# Substitutions in a Nanobody Against SdhE

The target is the FAD assembly factor SdhE from Rhodobacterales, and the binder is a nanobody. Residues in both are numbered sequentially along the chains shown.

Target sequence: MSGIPYDQLKETPGAHAGETPEHRVKRLAMRSMRRGIKEMDIILTRYADDHLEDMSADELDLYEALLGENDQDLYQWVSGQQDAPEALSELISRIANHMQSR

Starting nanobody, the first template: QVQLQESGGGLVQAGGSLRLSCAASGTEVSRNNMGWYRQAPGKEREFVATIKISGKTNYADSVKGRFTISRDNAKNTVYLQMNSLKPEDTAVYYCAVLSGFGASDVLAPKYWGQGTQVTVSS

A model of the two together, with the target as the first chain:
Amino acid sequence: MSGIPYDQLKETPGAHAGETPEHRVKRLAMRSMRRGIKEMDIILTRYADDHLEDMSADELDLYEALLGENDQDLYQWVSGQQDAPEALSELISRIANHMQSR
Amino acid sequence: QVQLQESGGGLVQAGGSLRLSCAASGTEVSRNNMGWYRQAPGKEREFVATIKISGKTNYADSVKGRFTISRDNAKNTVYLQMNSLKPEDTAVYYCAVLSGFGASDVLAPKYWGQGTQVTVSS
């Protein structure tokens, strides 16, 4: 996961100055549940509830980069209507599988 | 390239103690969820302990109260303090870097160390 070309994504991920891992998880959980599309709100809330506290720093960086994408694109990727960008494709696949297994 | 090197194993009498070390390179223990696993002869590798980047820990029921996982970020090392050792603790002990992107809601090992033998005599 490290070495992702973040300059090709909408957002540069990373912990804020002085932010603990616990505070970062809470911040990203908030962003997961406050989406512009109801489907993405549900999908990302469920994924974050199950996985966010178990992510490494690099995994949190990737998840944060995903949260920087617009919700219509995210939904098209998760539902399989469009291919995800290579940098996000494995994570999008895991989110899609998580949605289907629930 | 991530490498994990366990040390501190050996022969100890039941009731004794050992401290295992896991020195990491190619990654930082402060940025990863880390774990200890063990494998006795003829058995599958089993979970022993985890420490998350937050510092939260979790233990297998069989070792709770006897084993403690910890880390020293400055030395880039994870430890497993094993007290009140029993013959059934005899195994090769492995350090692992864990992923939160596993297929289940359980942390999944991503990189493994080479292992260190712990033998507890009765």

Every structure here is a computed model, and whether a substitution strengthens, weakens or preserves binding is likewise a computed judgment, not a laboratory measurement.

## Trial 1: asparagine 33 to leucine

Position 33 lies in the nanobody's first binding loop, CDR1. In the template, the side chain of Asn33 hydrogen-bonds to the backbone of the target's Asp54. The substitution replaces this polar side chain with a nonpolar one.

What follows for binding, by prediction, is enhancement, and leucine 33 enters the template. Leu33 now packs against Asp54, while the binder's Lys52 adds a salt bridge to the target's Glu53 beside the one it already has with Asp54. The nonpolar contact is perhaps worth more here than the hydrogen bond it replaces.

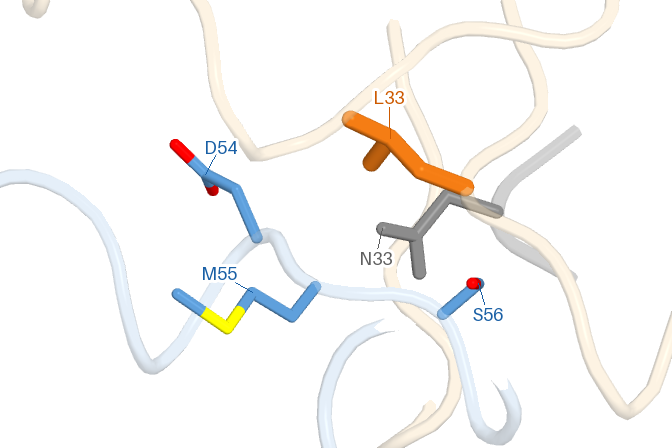
Asparagine 33 (gray) to leucine (orange), with the target's Asp54, Met55 and Ser56 in blue. Here and below, any dashes link polar atoms that lie close in one sampled model; the description keeps to bonds found in a majority of the models.

## Trial 2: leucine 33 to asparagine, alanine 103 to serine, serine 104 to arginine

The first substitution restores the original CDR1 residue, giving up the packing on Asp54. The other two lie in the third loop, CDR3, where neither Ala103 nor Ser104 has a steady contact with the target.

The binder with all three substitutions is a weaker predicted hit than the template, which stays as it was. Asn33 recovers its hydrogen bond to the backbone of Asp54, and Arg104 forms a salt bridge with the target's Asp50, but Lys52 loses its link to Glu53. Since trial 1 isolates position 33, the return to asparagine probably accounts for at least part of the loss.

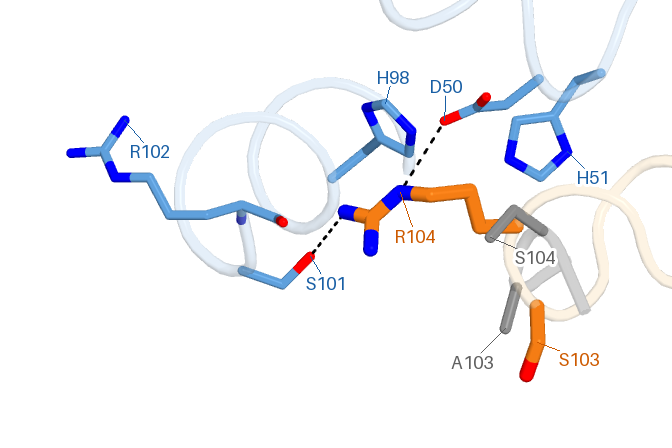
Alanine 103 to serine and serine 104 to arginine, near the target's Asp50, His51, His98, Ser101 and Arg102.

## Trial 3: arginine 31 to methionine

Arg31, in CDR1, makes three contacts: a hydrogen bond between its backbone and that of the target's Ala57, packing against the same residue, and a salt bridge to Asp58. Methionine is also long, but carries no charge.

On this prediction, the substitution would make binding much weaker, so arginine stays in the template. Met31 keeps both contacts with Ala57 and loses the salt bridge, and the binder's pose shifts. The missing positive charge is the likeliest reason.

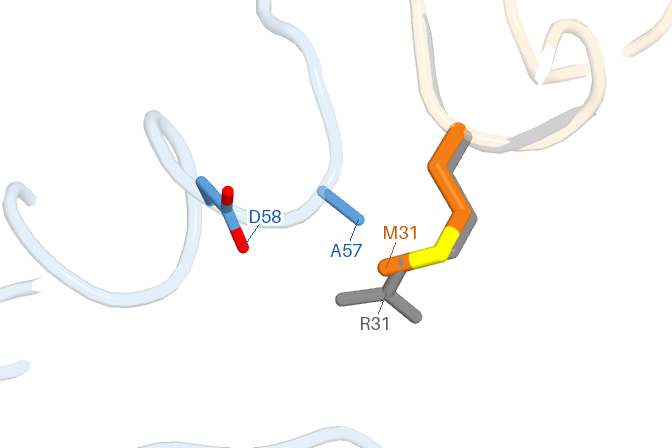
Arginine 31 to methionine, with the target's Ala57 and Asp58.

## Trial 4: arginine 31 to threonine, lysine 52 to asparagine, serine 104 to asparagine

Here Arg31 changes together with Lys52, a residue of the second loop, CDR2, that forms salt bridges with the target's Glu53 and Asp54. Ser104 still has no steady contact.

When the three are introduced into the template, predicted binding is greatly weakened, and none is kept. The model settles on no trustworthy placement, so the new side chains have no contacts to interpret. Two positive charges facing acidic residues disappear together, which plausibly contributes, though the trial cannot divide the blame.

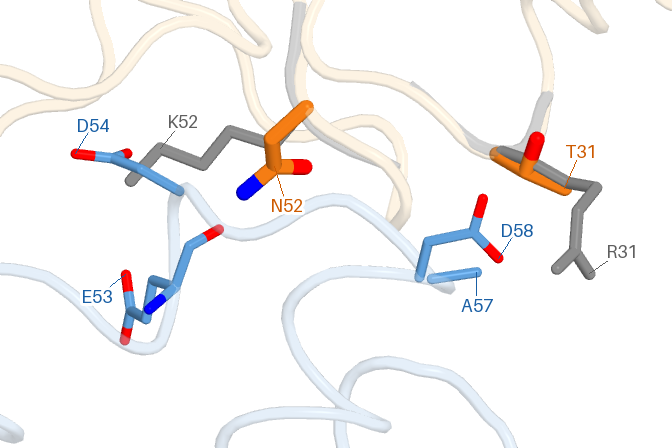
Arginine 31 to threonine and lysine 52 to asparagine, laid onto the earlier pose, near the target's Glu53, Asp54, Ala57 and Asp58.

## Trial 5: phenylalanine 101 to tyrosine

Phe101, in CDR3, packs against the target's Met55, Glu59, Leu62, Leu91 and Arg94, and its backbone hydrogen-bonds to Tyr47. Tyrosine keeps the aromatic ring and adds a hydroxyl group.

What follows for binding is a predicted impairment, and phenylalanine remains. The Tyr101 side chain gains a hydrogen bond to the backbone of Glu59, but contact with Leu62 and the bond to Tyr47 are lost. A polar group probably suits these largely nonpolar surroundings less well.

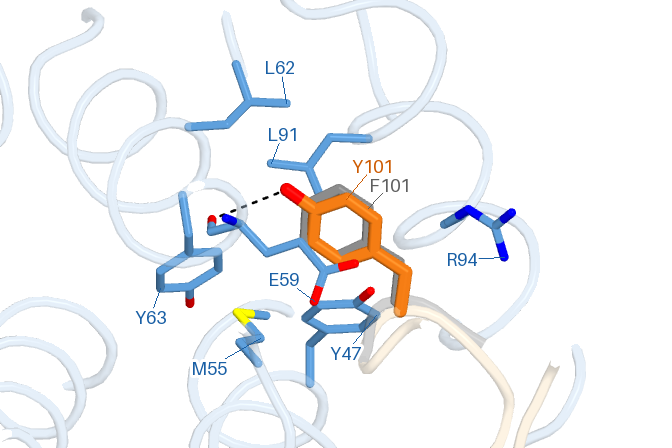
Phenylalanine 101 to tyrosine, with the target's Tyr47, Met55, Glu59, Leu62, Tyr63, Leu91 and Arg94.

## Trial 6: isoleucine 53 to threonine

Ile53, in CDR2, packs against the target's Pro21 and Ser56. Threonine is smaller and more polar.

The binder with threonine 53 is a far weaker predicted hit than the template, which keeps its isoleucine. The complex is no longer placed with confidence, so its contacts cannot be read. Loss of nonpolar surface is a reasonable explanation.

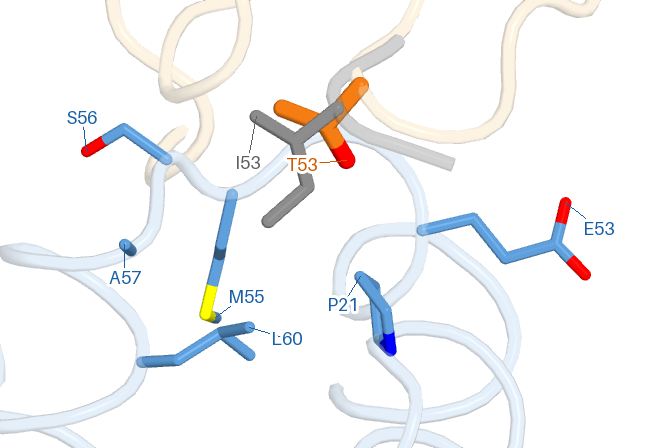
Isoleucine 53 to threonine, near the target's Pro21, Glu53, Met55, Ser56, Ala57 and Leu60.

## Trial 7: serine 54 to threonine

The neighboring CDR2 residue, Ser54, makes only marginal contact with the target's Pro21. Threonine keeps the hydroxyl and adds a methyl group.

On this prediction, the substitution would make binding stronger, and threonine 54 joins leucine 33 in the template. Thr54 packs against both Pro21 and Glu22, probably because the extra methyl group fills space that serine leaves open.

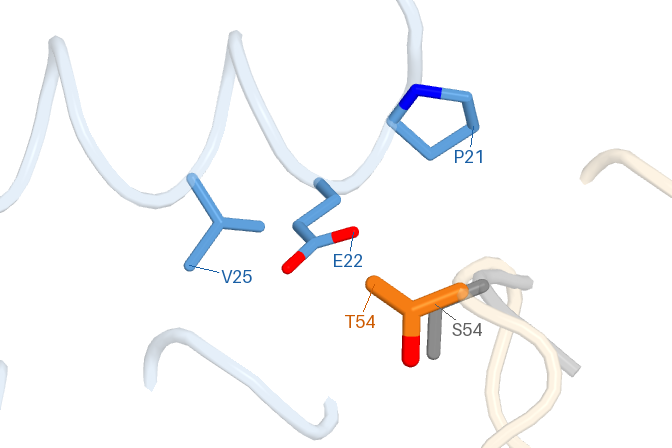
Serine 54 to threonine, with the target's Pro21, Glu22 and Val25.

## Trial 8: serine 104 to arginine

In the current template, Ser104 of CDR3 lightly touches the target's Asp50 and His51. Arginine, tried earlier in company, is now tested alone.

When arginine 104 is introduced into the template, predicted binding is left essentially unchanged, and serine is retained. Arg104 packs against the target's Ser101 instead of pairing with an acidic residue. One minor contact seems to have been exchanged for another.

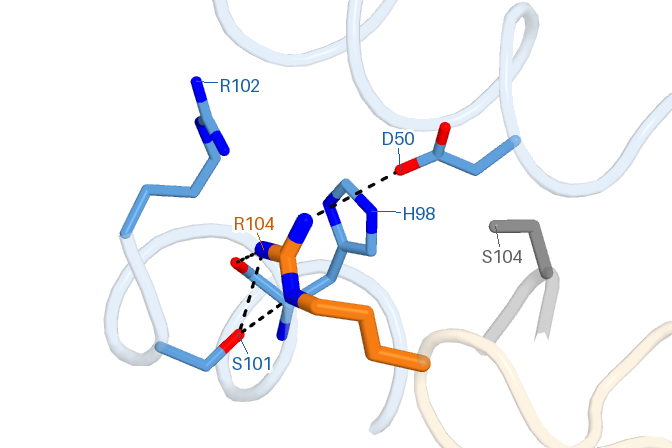
Serine 104 to arginine, with the old binder laid onto the new pose, near the target's Asp50, His98, Ser101 and Arg102.

## Trial 9: arginine 31 to methionine, serine 99 to asparagine, leucine 107 to tyrosine

Methionine returns at position 31, removing the salt bridge to Asp58, alongside two CDR3 substitutions. Ser99 hydrogen-bonds to the target's Glu59, and Leu107 packs against Asp54.

What follows for binding is a severe predicted impairment, and the template stands. No dependable pose emerges. Methionine 31 was already strongly unfavorable alone, so it may explain much of this result; the effects of the CDR3 changes remain unknown.

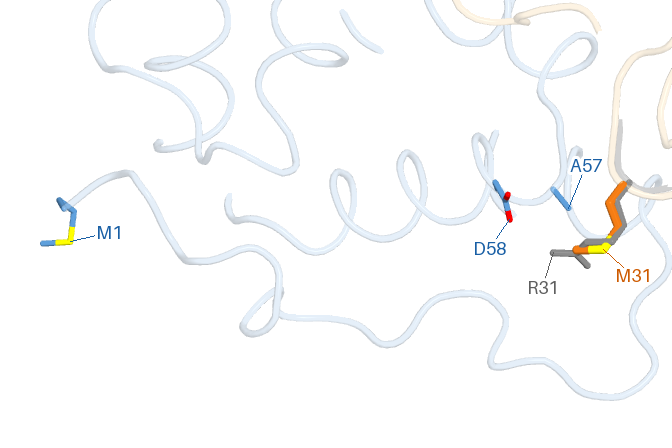
Arginine 31 to methionine, near the target's Met1, Ala57 and Asp58.

## Trial 10: leucine 33 to asparagine, alanine 103 to tyrosine, leucine 107 to glycine

Leu33 and Leu107 both pack against the target's Asp54, from CDR1 and CDR3 respectively, while Ala103 makes slight contact with His51.

The binder with these substitutions is a weaker predicted hit than the template, which is not altered. Asn33 packs on Asp54 and hydrogen-bonds to the backbone of Glu53, Tyr103 touches Arg94 only lightly, and Gly107 keeps little of its contact with Asp54. Lost side-chain packing at 107 may add to the cost of asparagine 33, but the shares are not separated.

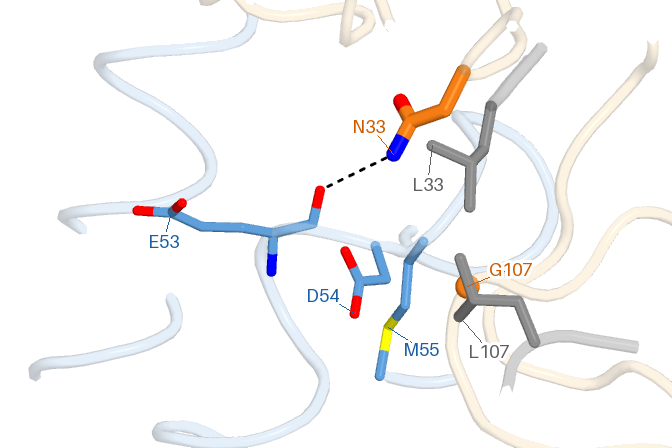
Leucine 33 to asparagine and leucine 107 to glycine, near the target's Glu53, Asp54 and Met55.

## Trial 11: isoleucine 53 to leucine, phenylalanine 101 to methionine, serine 104 to glutamine

This set alters two packing residues, Ile53 on Pro21 and Ser56, and Phe101 on its mostly nonpolar surroundings, together with the lightly engaged Ser104.

On this prediction, the combination would make binding weaker, and the template does not change. Leu53 packs against Pro21 and Ala57, Met101 loses Leu62, and Gln104 has no steady contact. The missing aromatic ring at 101 is a possible cause, not an isolated one.

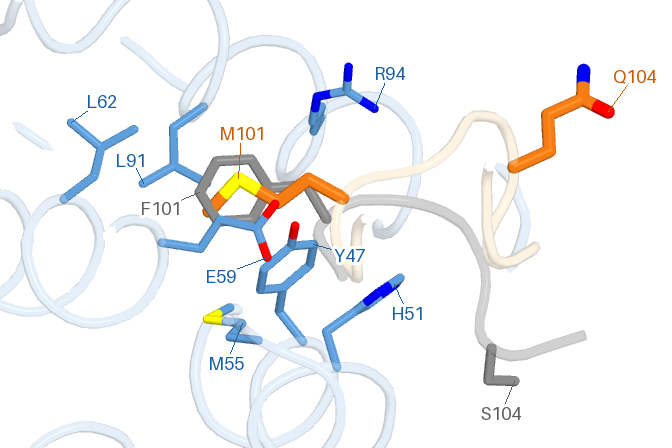
Phenylalanine 101 to methionine and serine 104 to glutamine, near the target's Tyr47, His51, Met55, Glu59, Leu62, Leu91 and Arg94.

## Trial 12: arginine 31 to asparagine, isoleucine 53 to leucine, serine 104 to methionine

Arg31 again gives up its charge, this time to a shorter polar residue. Leucine replaces Ile53, and methionine replaces the lightly touching Ser104.

When these are introduced into the template, predicted binding is weakened, and all three are set aside. Asn31 keeps its backbone bond and packing at Ala57 but not the salt bridge to Asp58; Leu53 retains Pro21 and loses Ser56; Met104 has no steady contact. The lost charge at 31 is a likely contributor.

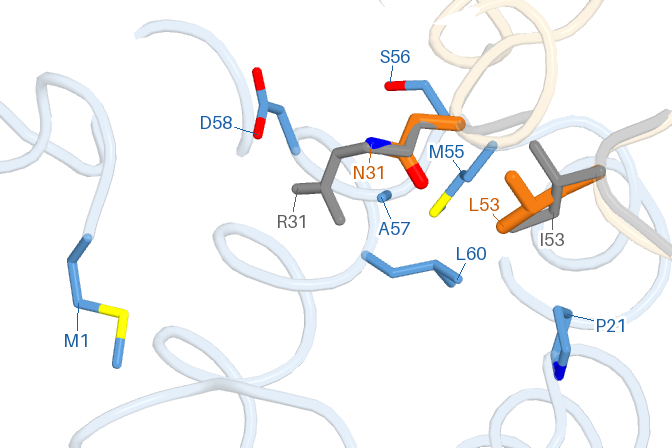
Arginine 31 to asparagine and isoleucine 53 to leucine, near the target's Met1, Pro21, Met55, Ser56, Ala57, Asp58 and Leu60.

## Trial 13: lysine 52 to histidine

Lys52 of CDR2 packs against the target's Glu53 and forms salt bridges with Glu53 and Asp54. Histidine is shorter and is mostly uncharged at neutral pH.

What follows for binding is a large predicted impairment, so lysine stays. The model offers no reliable pose. Histidine's weaker positive character probably leaves the two acidic residues poorly matched.

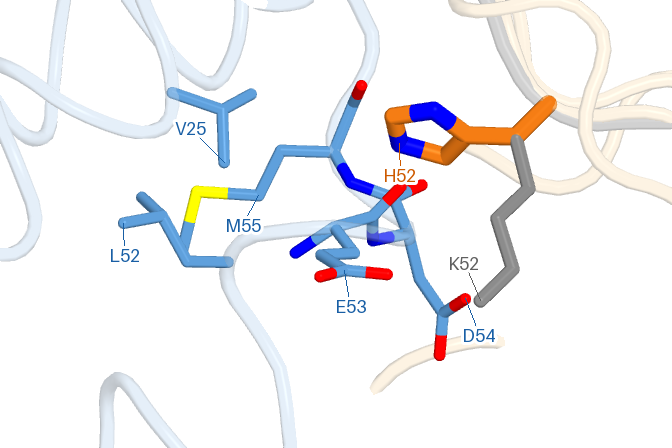
Lysine 52 to histidine, laid onto the earlier pose, near the target's Val25, Leu52, Glu53, Asp54 and Met55.

## Trial 14: arginine 31 to serine, glycine 100 to aspartate, phenylalanine 101 to asparagine

Arg31 supplies the salt bridge to Asp58, the backbone of Gly100 hydrogen-bonds to Glu59, and Phe101 provides broad packing. All three change at once.

The binder with this set is a far weaker predicted hit than the template, which is left alone. Its placement is too uncertain to yield contacts. A new negative charge at 100, close to the target's Glu59, may be repelled, though any of the three could be responsible.

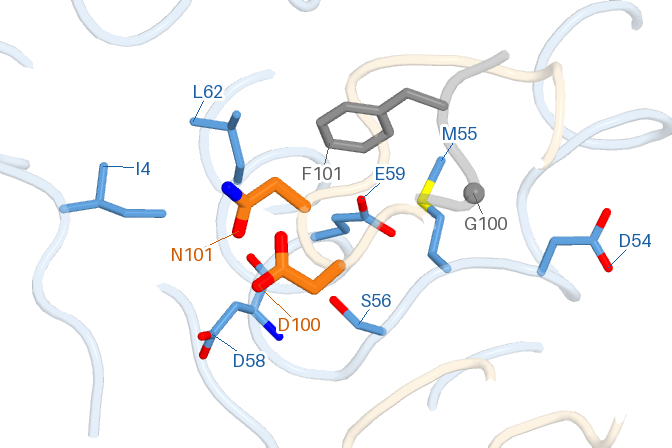
Glycine 100 to aspartate and phenylalanine 101 to asparagine, laid onto the earlier pose, near the target's Ile4, Asp54, Met55, Ser56, Asp58, Glu59 and Leu62.

## Trial 15: serine 104 to threonine

Ser104 still only grazes the target's Asp50 and His51. Threonine adds one methyl group.

On this prediction, threonine 104 would make binding no different, and serine is kept. Thr104 has no steady contact, which suggests that the slight touch it replaces contributes little.

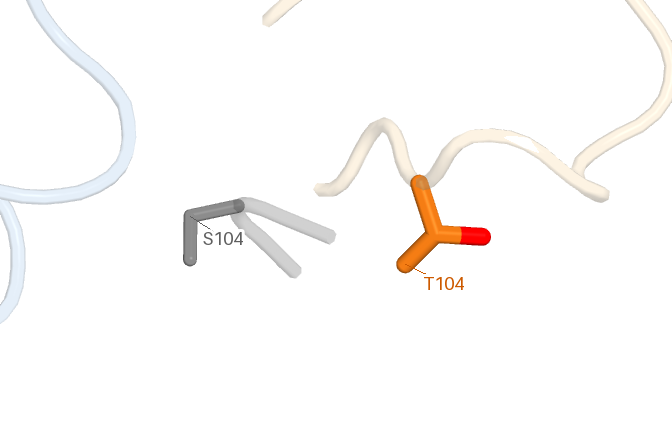
Serine 104 to threonine, with the old binder laid onto the new pose and no target residue close enough to be drawn.

## Trial 16: glycine 102 to threonine, serine 104 to arginine, leucine 107 to arginine

All three positions are in CDR3. The backbone of Gly102 hydrogen-bonds to the target's His51, Ser104 makes its marginal contact, and Leu107 packs against Asp54.

When the set is introduced into the template, predicted binding is improved, and all three substitutions are carried forward. Thr102 keeps the backbone bond, Arg104 lightly touches Asp49 and Asp50, and Arg107 packs against Asp54 while adding a salt bridge to it. That new charge pairing is a plausible source of the gain, but the contribution of threonine 102 is not isolated.

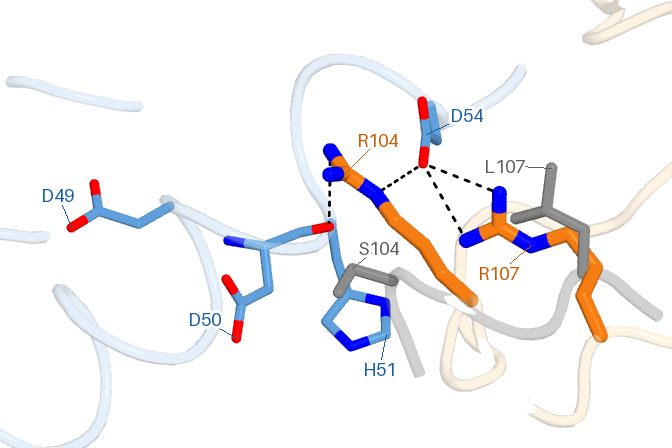
Serine 104 to arginine and leucine 107 to arginine, near the target's Asp49, Asp50, His51 and Asp54.

## Trial 17: arginine 104 to lysine

Arg104, now in the template, only skims Asp49 and Asp50. Lysine preserves the positive charge on a different side chain.

What follows for binding is no net predicted effect, and arginine is retained. Lys104 packs against Asp50 and forms a salt bridge with it, yet the contacts do not explain why this brings no advantage.

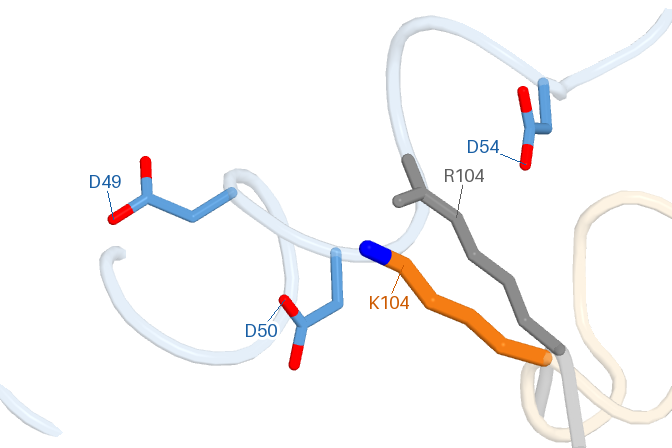
Arginine 104 to lysine, near the target's Asp49, Asp50 and Asp54.

## The best design

The best design overall is the template from trial 16, carrying leucine 33, threonine 54, threonine 102, arginine 104 and arginine 107. Its predicted binding is far stronger than that of the starting nanobody, and its modelled interface is confident.

Final sequence: QVQLQESGGGLVQAGGSLRLSCAASGTEVSRNLMGWYRQAPGKEREFVATIKITGKTNYADSVKGRFTISRDNAKNTVYLQMNSLKPEDTAVYYCAVLSGFTARDVRAPKYWGQGTQVTVSS

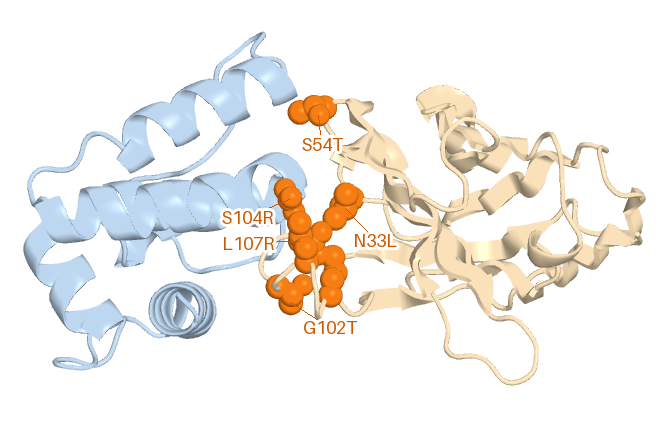
The whole final complex, with the target pale blue, the binder pale orange, and the side chains that differ from the start as orange spheres.

## What this target wants from a binder

The predictions favor positive side chains facing the target's acidic surface. Arginine at 31 pairs with Asp58, and its replacement by methionine alone is strongly unfavorable; threonine, serine and asparagine appear only in losing combinations. Lysine at 52 pairs with Glu53 and Asp54, and histidine is a poor substitute. Arginine at 107 looks useful against Asp54, although it arrives with other changes. Lysine 56 also pairs with Glu53, but is never varied.

Between these charges, the predictions favor nonpolar packing. Leucine suits 33 better than asparagine. Isoleucine suits 53 far better than threonine, while leucine there is unproven because it is never tried alone. Phenylalanine suits 101 better than tyrosine, and the methionine and asparagine sets give no reason to abandon it. At 54, threonine's small extra bulk is preferred to serine.

Position 104 is tolerant: serine, threonine and arginine are predicted to perform alike in one template, as are arginine and lysine in another. A new salt bridge there is no guarantee of a gain. The main things to avoid are removing positive charge at 31 or 52 and placing a smaller, polar residue at 53. Adding a negative charge at 100 also looks risky, but that warning rests on a single combined trial.